Designing a minibinder for a DUF370 domain-containing protein

The binder covers an exposed strand and neighbouring helices on its target, a DUF370 domain-containing protein from Bacillota. This surface has a hydrophobic centre and a polar rim.

Target sequence: MFLHLGGLMMIRTEELIAVENLENLTTLDDWFEQQRRAAQQVVDISEGKPKSAIYTDQKVVLSAIASTTLKKRLNQSPRKQVF

Starting binder, 68 residues: SERRRERVAEIIKFLIRSNPSFSDEARRKIERIDTVRDPEEILRVARKNQDEFEKNGIELIRLFEESQ

In silico complex, binder last:
């Protein structure tokens, strides 16, 4: 099962770990620094309008799709969700 | 797999550590837990603090793979 993160990027839903809302942040400078300090690989597909960070098995994706939209898509998924 | 469980635990630990809205107690506890040795305890802390993840706009999507 796949989730669209924007553009041509799709990931398997089993790779998803967390989705973080970025819209309430004034700037992402501290956010990027925290990712860098944790040695996270960040792939930015937001085209300058990051609304969510998607944490996966391999990387963190910055997306222009709102975290609430991604959550709705996942809640409609046939795969079981535990949290 | 164990590698994925460790990755999930690493991300949860990172998210708790990075967000000051989590209590000092939770943040101190999470720092003491080794993600390789005891990823299950990280997941237990996450379950006990789900409201704080929600307050920080964080949705934990992941299915706990045999965490209990």
């Amino acid at each position: 099962m796949f989730l669209h993160l924007g553009g041509l990027m799709m990931i398997r839903t089993e790779e998803l770990i967390a989705v973080e809302n970025l819209e309430n942040l004034t700037t992402l400078d501290d956010w990027f620094e925290q990712q860098r300090r944790a040695a996270q690989q960040v792939v930015d597909i937001s085209e300058g309008k990051p609304k969510s960070a998607i944490y996966t098995d391999q990387k963190v994706v910055l997306s222009a799709i709102a975290s609430t939209t991604l959550k709705k898509r996942l809640n409609q998924s046939p795969r079981k969700q535990v949290f | 797999s164990e590698r994925r469980r460790e990755r999930v635990a690493e991300i949860i630990k990172f998210l708790i550590r990075s967000n000051p809205s989590f209590s000092d107690e939770a943040r101190r506890k999470i720092e003491r837990i080794d993600t390789v040795r005891d990823p299950e305890e990280i997941l237990r802390v996450a379950r006990k603090n789900q409201d704080e993840f929600e307050k920080n706009g964080i949705e934990l999507i992941r299915l706990f793979e045999e965490s209990q």

The binder's first helix lies across target Ile17 and Tyr55, while its short strand pairs with the target's. All structures and binding effects here are computed, not measured in a laboratory.

Swapped residues belong to the binder, and their contact partners to the target. Each variant is built on and compared with the current lead, initially the starting design, and its swaps are kept only if it ranks higher.

1. What comes of changing arginine 4 to tyrosine, isoleucine 58 to leucine, isoleucine 61 to methionine and arginine 62 to methionine? Arg4 pairs with Asp57, Ile58 meets Glu20, Ile61 fills a hydrophobic patch and Arg62 touches Phe83. Prediction: The variant ranks lower. The salt bridge and position 62's contact disappear, and Met61 misses Ala18 and Val19, suggesting a looser fit.

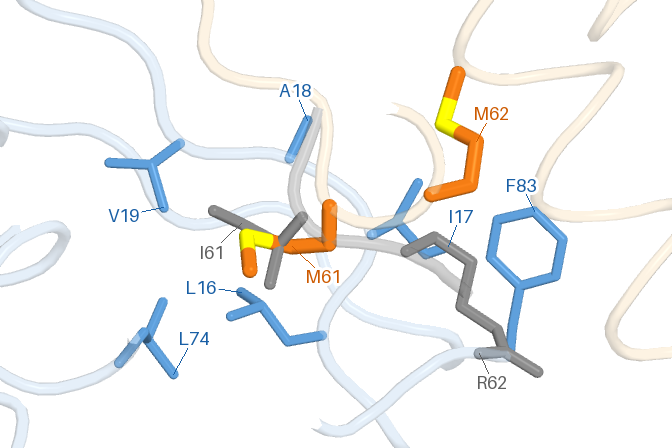
Isoleucine 61 and arginine 62 to methionine near Val19 and Phe83, with old side chains gray, new ones orange and target residues blue. Each close-up shows one of several predicted models, with close polar atoms joined by dashes; the description keeps to bonds found in a majority of the models.

2. What about alanine 26 to leucine and isoleucine 61 to tyrosine? Ala26 lies outside the interface; Ile61 touches Leu16 through Val19, plus Leu74. Prediction: The pair is expected to help and enters the current lead. Tyr61 covers nearly the same patch and Leu26 makes no lasting target contact, leaving the cause unclear.

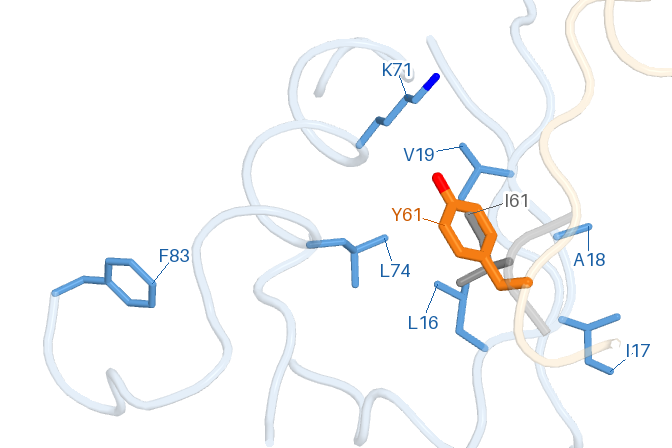
Isoleucine 61 to tyrosine, near target Leu16, Val19 and Leu74.

3. How do isoleucine 11 to valine, phenylalanine 14 to proline, tyrosine 61 to phenylalanine and arginine 62 to glycine fare? Ile11 and Phe14 share Tyr55, Tyr61 covers the hydrophobic patch and Arg62 grazes Leu16. Prediction: They rank lower. Val11 and Phe61 preserve their packing, but Pro14 reaches only Ala38 and probably distorts the helix.

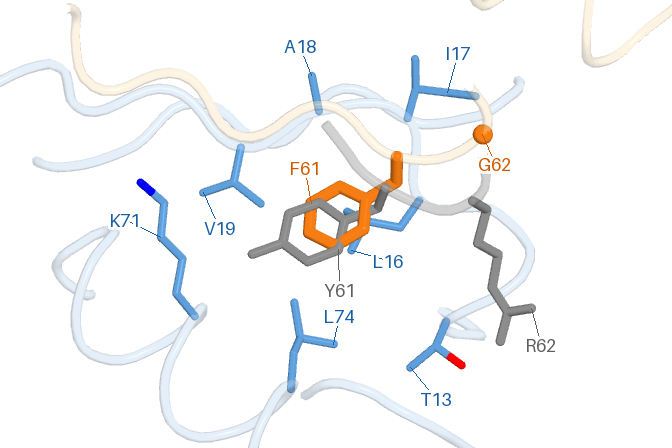
Tyrosine 61 to phenylalanine and arginine 62 to glycine, near target Leu16 and Leu74.

4. What follows from arginine 4 to histidine, arginine 7 to glutamine, leucine 15 to asparagine and serine 18 to asparagine? Both arginines engage Asp57, Leu15 meets Tyr55 and Ser18 meets Gln34. Prediction: The variant ranks far lower. No reliable pose emerges, perhaps because charge pairing and hydrophobic packing suffer together.

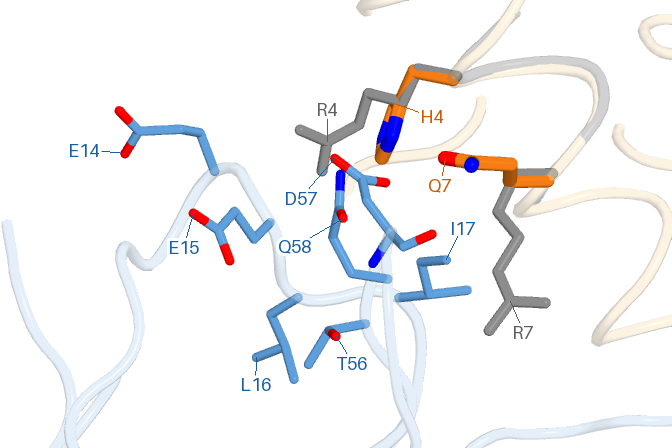
Arginine 7 to glutamine and arginine 4 to histidine, overlaid on the earlier pose near target Asp57.

5. Do arginine 4 to lysine and glutamate 59 to asparagine matter? The originals form salt bridges with Asp57 and Lys71, respectively. Prediction: Both are predicted to be tolerated. Lys4 keeps its bridge. Asn59 loses Lys71 but retains the backbone hydrogen bond to Val19, so that second bridge seems dispensable.

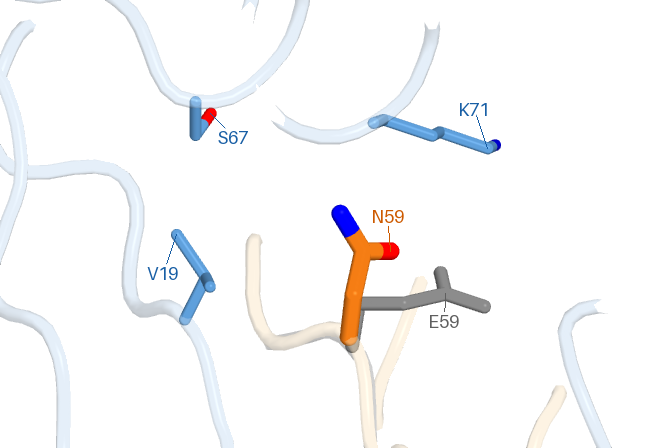
Glutamate 59 to asparagine, near target Val19 and Lys71.

6. What happens with leucine 15 to proline and tyrosine 61 to arginine? Leu15 rests on Tyr55, and Tyr61 on the hydrophobic patch. Prediction: The pair is expected to hurt greatly. The binder's placement becomes uncertain; proline may break the helix, and arginine probably suits the nonpolar patch poorly.

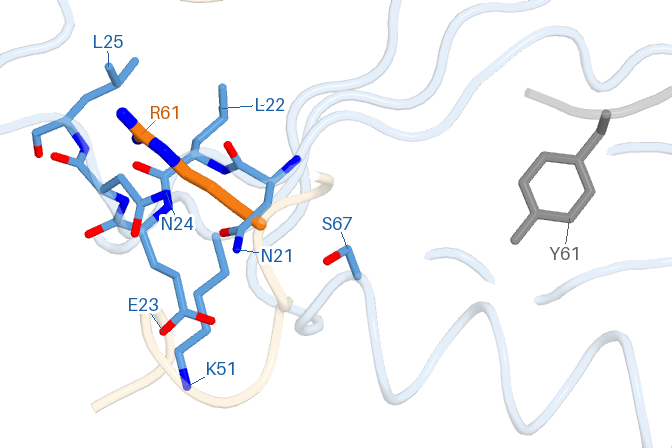
Tyrosine 61 to arginine, overlaid on the earlier pose, with target Asn21 and Leu22.

7. How about arginine 7 to valine and glycine 57 to phenylalanine? Arg7 hydrogen-bonds to Gln40 and the backbone of Thr56 and Asp57; Gly57 bonds to Asn21's backbone. Prediction: Predicted affinity decreases sharply, with no dependable pose. Valine cannot make arginine's side-chain bonds, and phenylalanine may strain the loop.

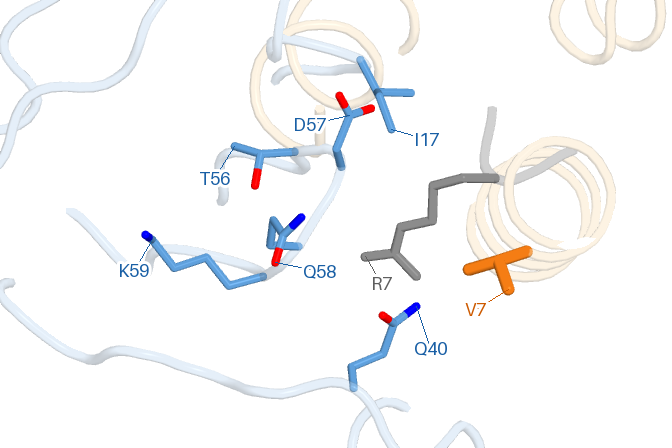
Arginine 7 to valine, overlaid on the earlier pose near target Gln40 and Asp57.

8. What do serine 18 to methionine, glycine 57 to aspartate, isoleucine 58 to glutamine and glutamate 59 to lysine do? The originals contact Gln34, Asn21, Glu20 and Lys71, respectively. Prediction: The predicted effect is strongly negative. The new aspartate pairs with Lys71 and Met18 reaches Trp31, but the binder shifts. Possibly the loop needs glycine's flexibility.

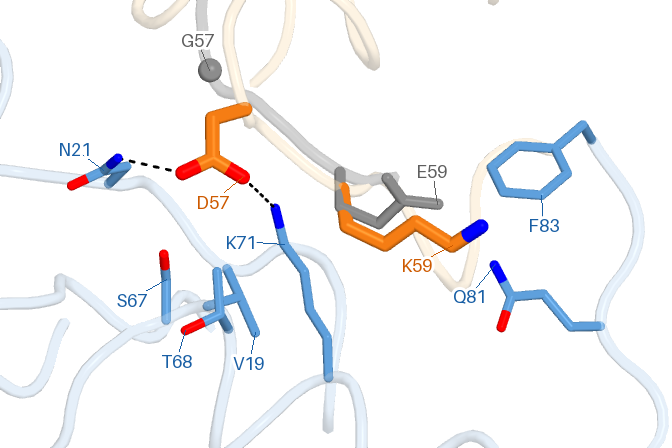
Glutamate 59 to lysine and glycine 57 to aspartate, near target Asn21 and Lys71.

9. Where do arginine 7 to methionine and serine 18 to glutamine lead? Arg7 bonds to Gln40, Thr56 and Asp57, and Ser18 to Gln34. Prediction: They are expected to hurt. Met7 still touches Asp57 and Gln18 touches Gln34, but the hydrogen bonds vanish, which likely accounts for the drop.

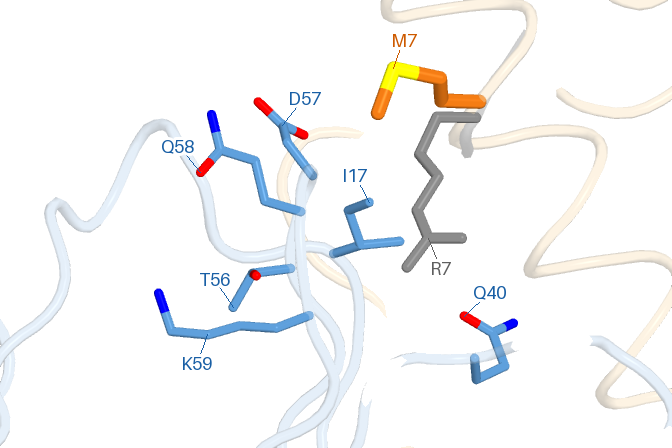
Arginine 7 to methionine, near target Gln40, Thr56 and Asp57.

10. What of arginine 4 to leucine, leucine 15 to histidine, asparagine 19 to glutamine and leucine 60 to isoleucine? Arg4 pairs with Asp57 and Leu15 meets Tyr55; the others only skim the target. Prediction: This combination ranks far lower. His15 bonds to Glu20 and Leu4 meets Ile17, apparently poor substitutes for the lost Tyr55 packing and salt bridge.

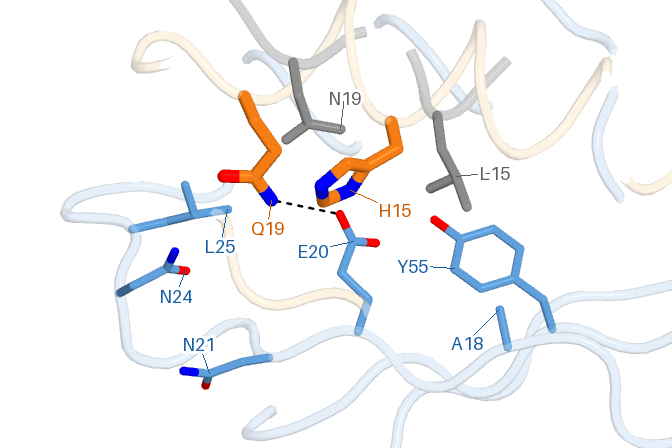
Leucine 15 to histidine and asparagine 19 to glutamine, near target Glu20 and Tyr55.

11. How do arginine 4 to methionine, phenylalanine 14 to lysine, glutamate 59 to arginine and arginine 62 to leucine compare? Arg4 and Glu59 form salt bridges, Phe14 nestles among Gln34, Gln35, Ala38 and Tyr55, and Arg62 grazes Leu16. Prediction: The set is predicted to be very damaging. Both bridges go, and although Lys14 bonds to Tyr55, it probably cannot replace the ring's broad packing.

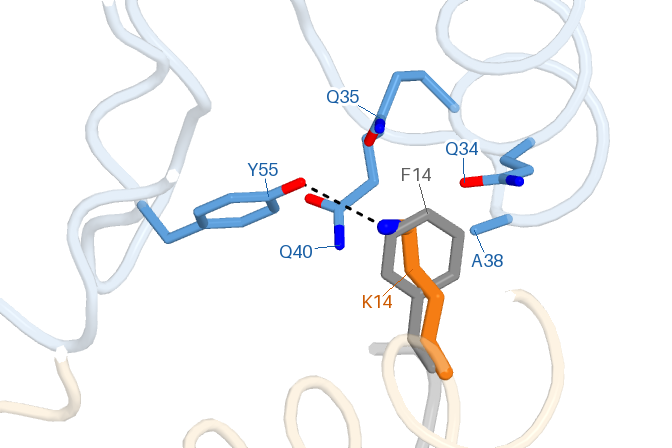
Phenylalanine 14 to lysine, near target Gln34, Ala38 and Tyr55.

12. What results from valine 8 to alanine and arginine 62 to glycine? Val8 touches Ile17, while Arg62 brushes Glu14 and Leu16. Prediction: The ranking is essentially unchanged. Ala8 still reaches Ile17 and Gly62 skims Leu16, suggesting neither position needs bulk.

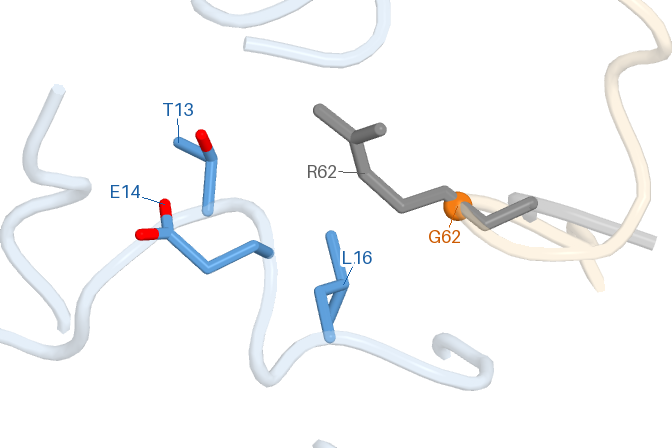
Arginine 62 to glycine, near target Glu14 and Leu16.

13. What about arginine 4 to glutamine, asparagine 19 to isoleucine, leucine 60 to glycine and arginine 62 to histidine? Only Arg4, paired with Asp57, has a firm contact. Prediction: Predicted affinity decreases steeply. Gln4 keeps only a hydrogen bond there, His62 meets Gln81, and binder Tyr61 loses Leu16. Glycine may also loosen the binder's strand.

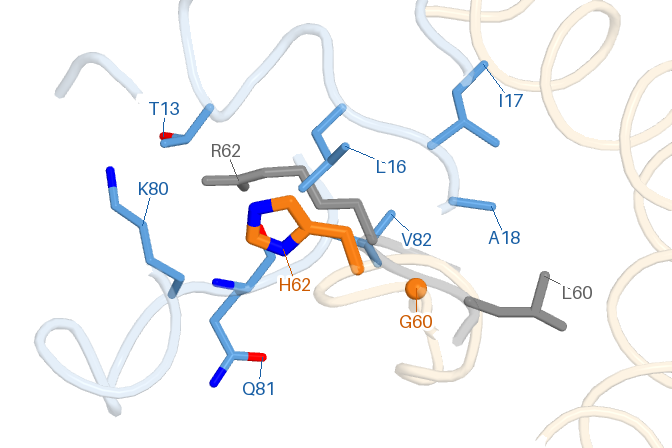
Arginine 62 to histidine and leucine 60 to glycine, near target Ala18 and Gln81.

14. How do serine 18 to valine and glutamate 59 to proline fare? Ser18 bonds to Gln34, and Glu59 to Val19 and Lys71. Prediction: They are expected to hurt badly. The Gln34 bond and Lys71 contact go. Pro59 keeps a backbone bond to Val19, but lacking an amide hydrogen, it probably makes a poor strand partner.

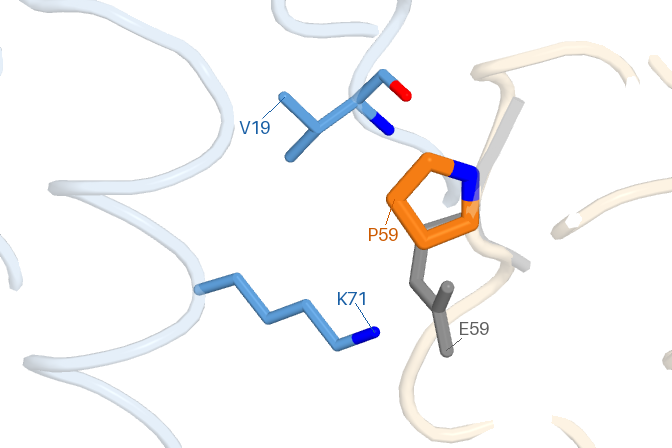
Glutamate 59 to proline, near target Val19 and Lys71.

15. What follows from arginine 4 to lysine and tyrosine 61 to isoleucine? Arg4 pairs with Asp57, and Tyr61 covers the hydrophobic patch. Prediction: The predicted effect is about neutral. Lys4 holds the salt bridge and Ile61 meets Leu16, Ile17 and Leu74, so an aromatic ring appears optional.

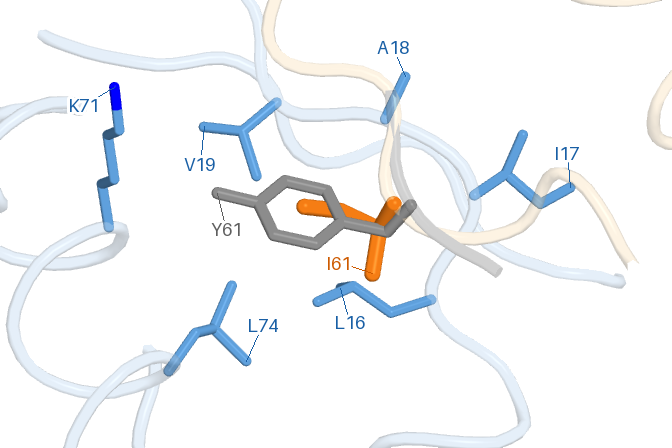
Tyrosine 61 to isoleucine, near target Leu16, Ile17 and Leu74.

16. What happens with arginine 4 to glutamate, leucine 15 to lysine, asparagine 19 to glutamine and tyrosine 61 to arginine? The originals meet Asp57, Tyr55, Glu20 (lightly) and the hydrophobic patch, respectively. Prediction: The variant ranks much lower. Lys15 trades Tyr55 for Glu20 and Gln34, and Arg61 packs against Leu16 alone. Lost hydrophobic contact and repulsion between Glu4 and Asp57 are plausible causes.

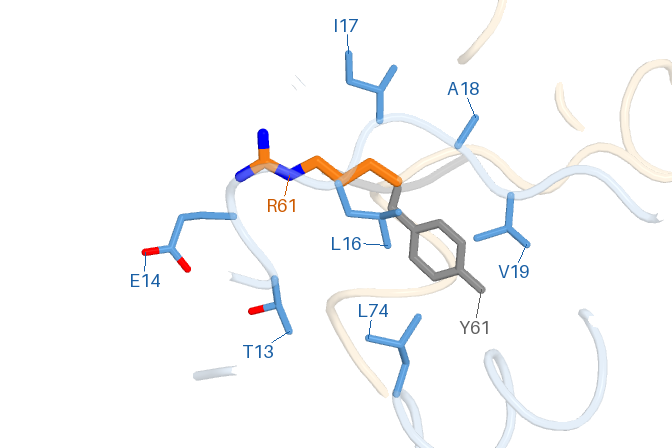
Tyrosine 61 to arginine, near target Leu16, Val19 and Leu74.

17. Do valine 8 to glutamate, isoleucine 58 to valine, glutamate 59 to glutamine and leucine 60 to phenylalanine alter things? The originals touch Ile17, Glu20, Lys71 and, faintly, Ala18. Prediction: Predicted affinity holds roughly steady. Gln59 loses Lys71 and Phe60 settles against Ala18, while the surviving strand pairing and Ile17 and Glu20 contacts probably preserve the fit.

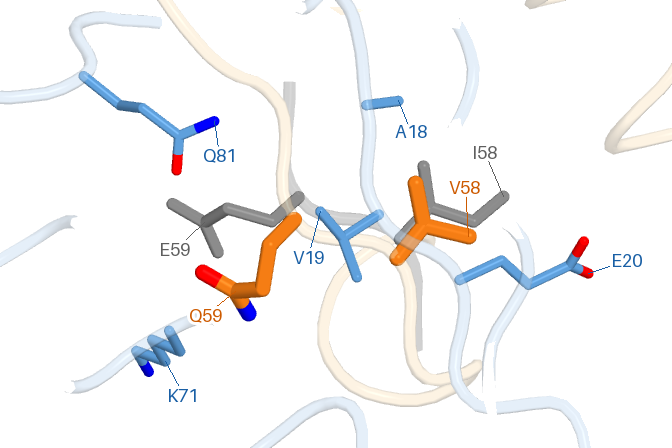
Glutamate 59 to glutamine and isoleucine 58 to valine, near target Glu20 and Lys71.

18. What comes of arginine 5 to alanine, glutamate 10 to glutamine, isoleucine 11 to valine and glutamate 54 to arginine? Only Ile11 steadily touches the target, at Ile17 and Tyr55. Prediction: The set is predicted to be advantageous and joins the current lead. Val11 keeps both partners and the others gain none, so contacts do not explain the improvement.

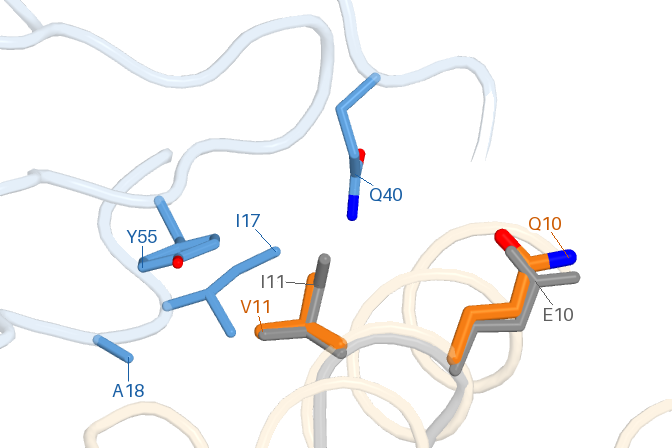
Isoleucine 11 to valine and glutamate 10 to glutamine, near target Ile17 and Tyr55.

The best design is variant 18, which also carries variant 2's swaps and ranks far higher than the start. In its confidently modelled interface, binder Arg62 also bonds to the backbone of target Glu14 and Glu15 and pairs with Asp57.

Final sequence: SERRAERVAQVIKFLIRSNPSFSDELRRKIERIDTVRDPEEILRVARKNQDEFRKNGIELYRLFEESQ

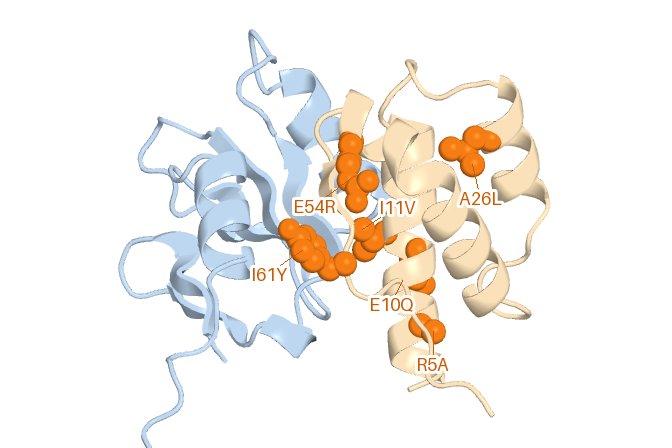
The final complex, with the target pale blue, the binder pale orange and side chains differing from the start as orange spheres.

What does this target want from a binder? On the binder's first helix, the predictions favor a positive charge at position 4 facing target Asp57, Arg7 for hydrogen bonds, and hydrophobic side chains at 11, 14 and 15 around target Tyr55. Along the binder's strand and its flanking loops, they favor Gly57, intact backbone pairing, and tyrosine or isoleucine at 61 against the hydrophobic patch. Binder positions 8, 59 and 62 accept some variety. Although every variant combines swaps, the pattern argues against proline in the contacting helix or strand, glycine at 60, and charged side chains at 14, 15 or 61.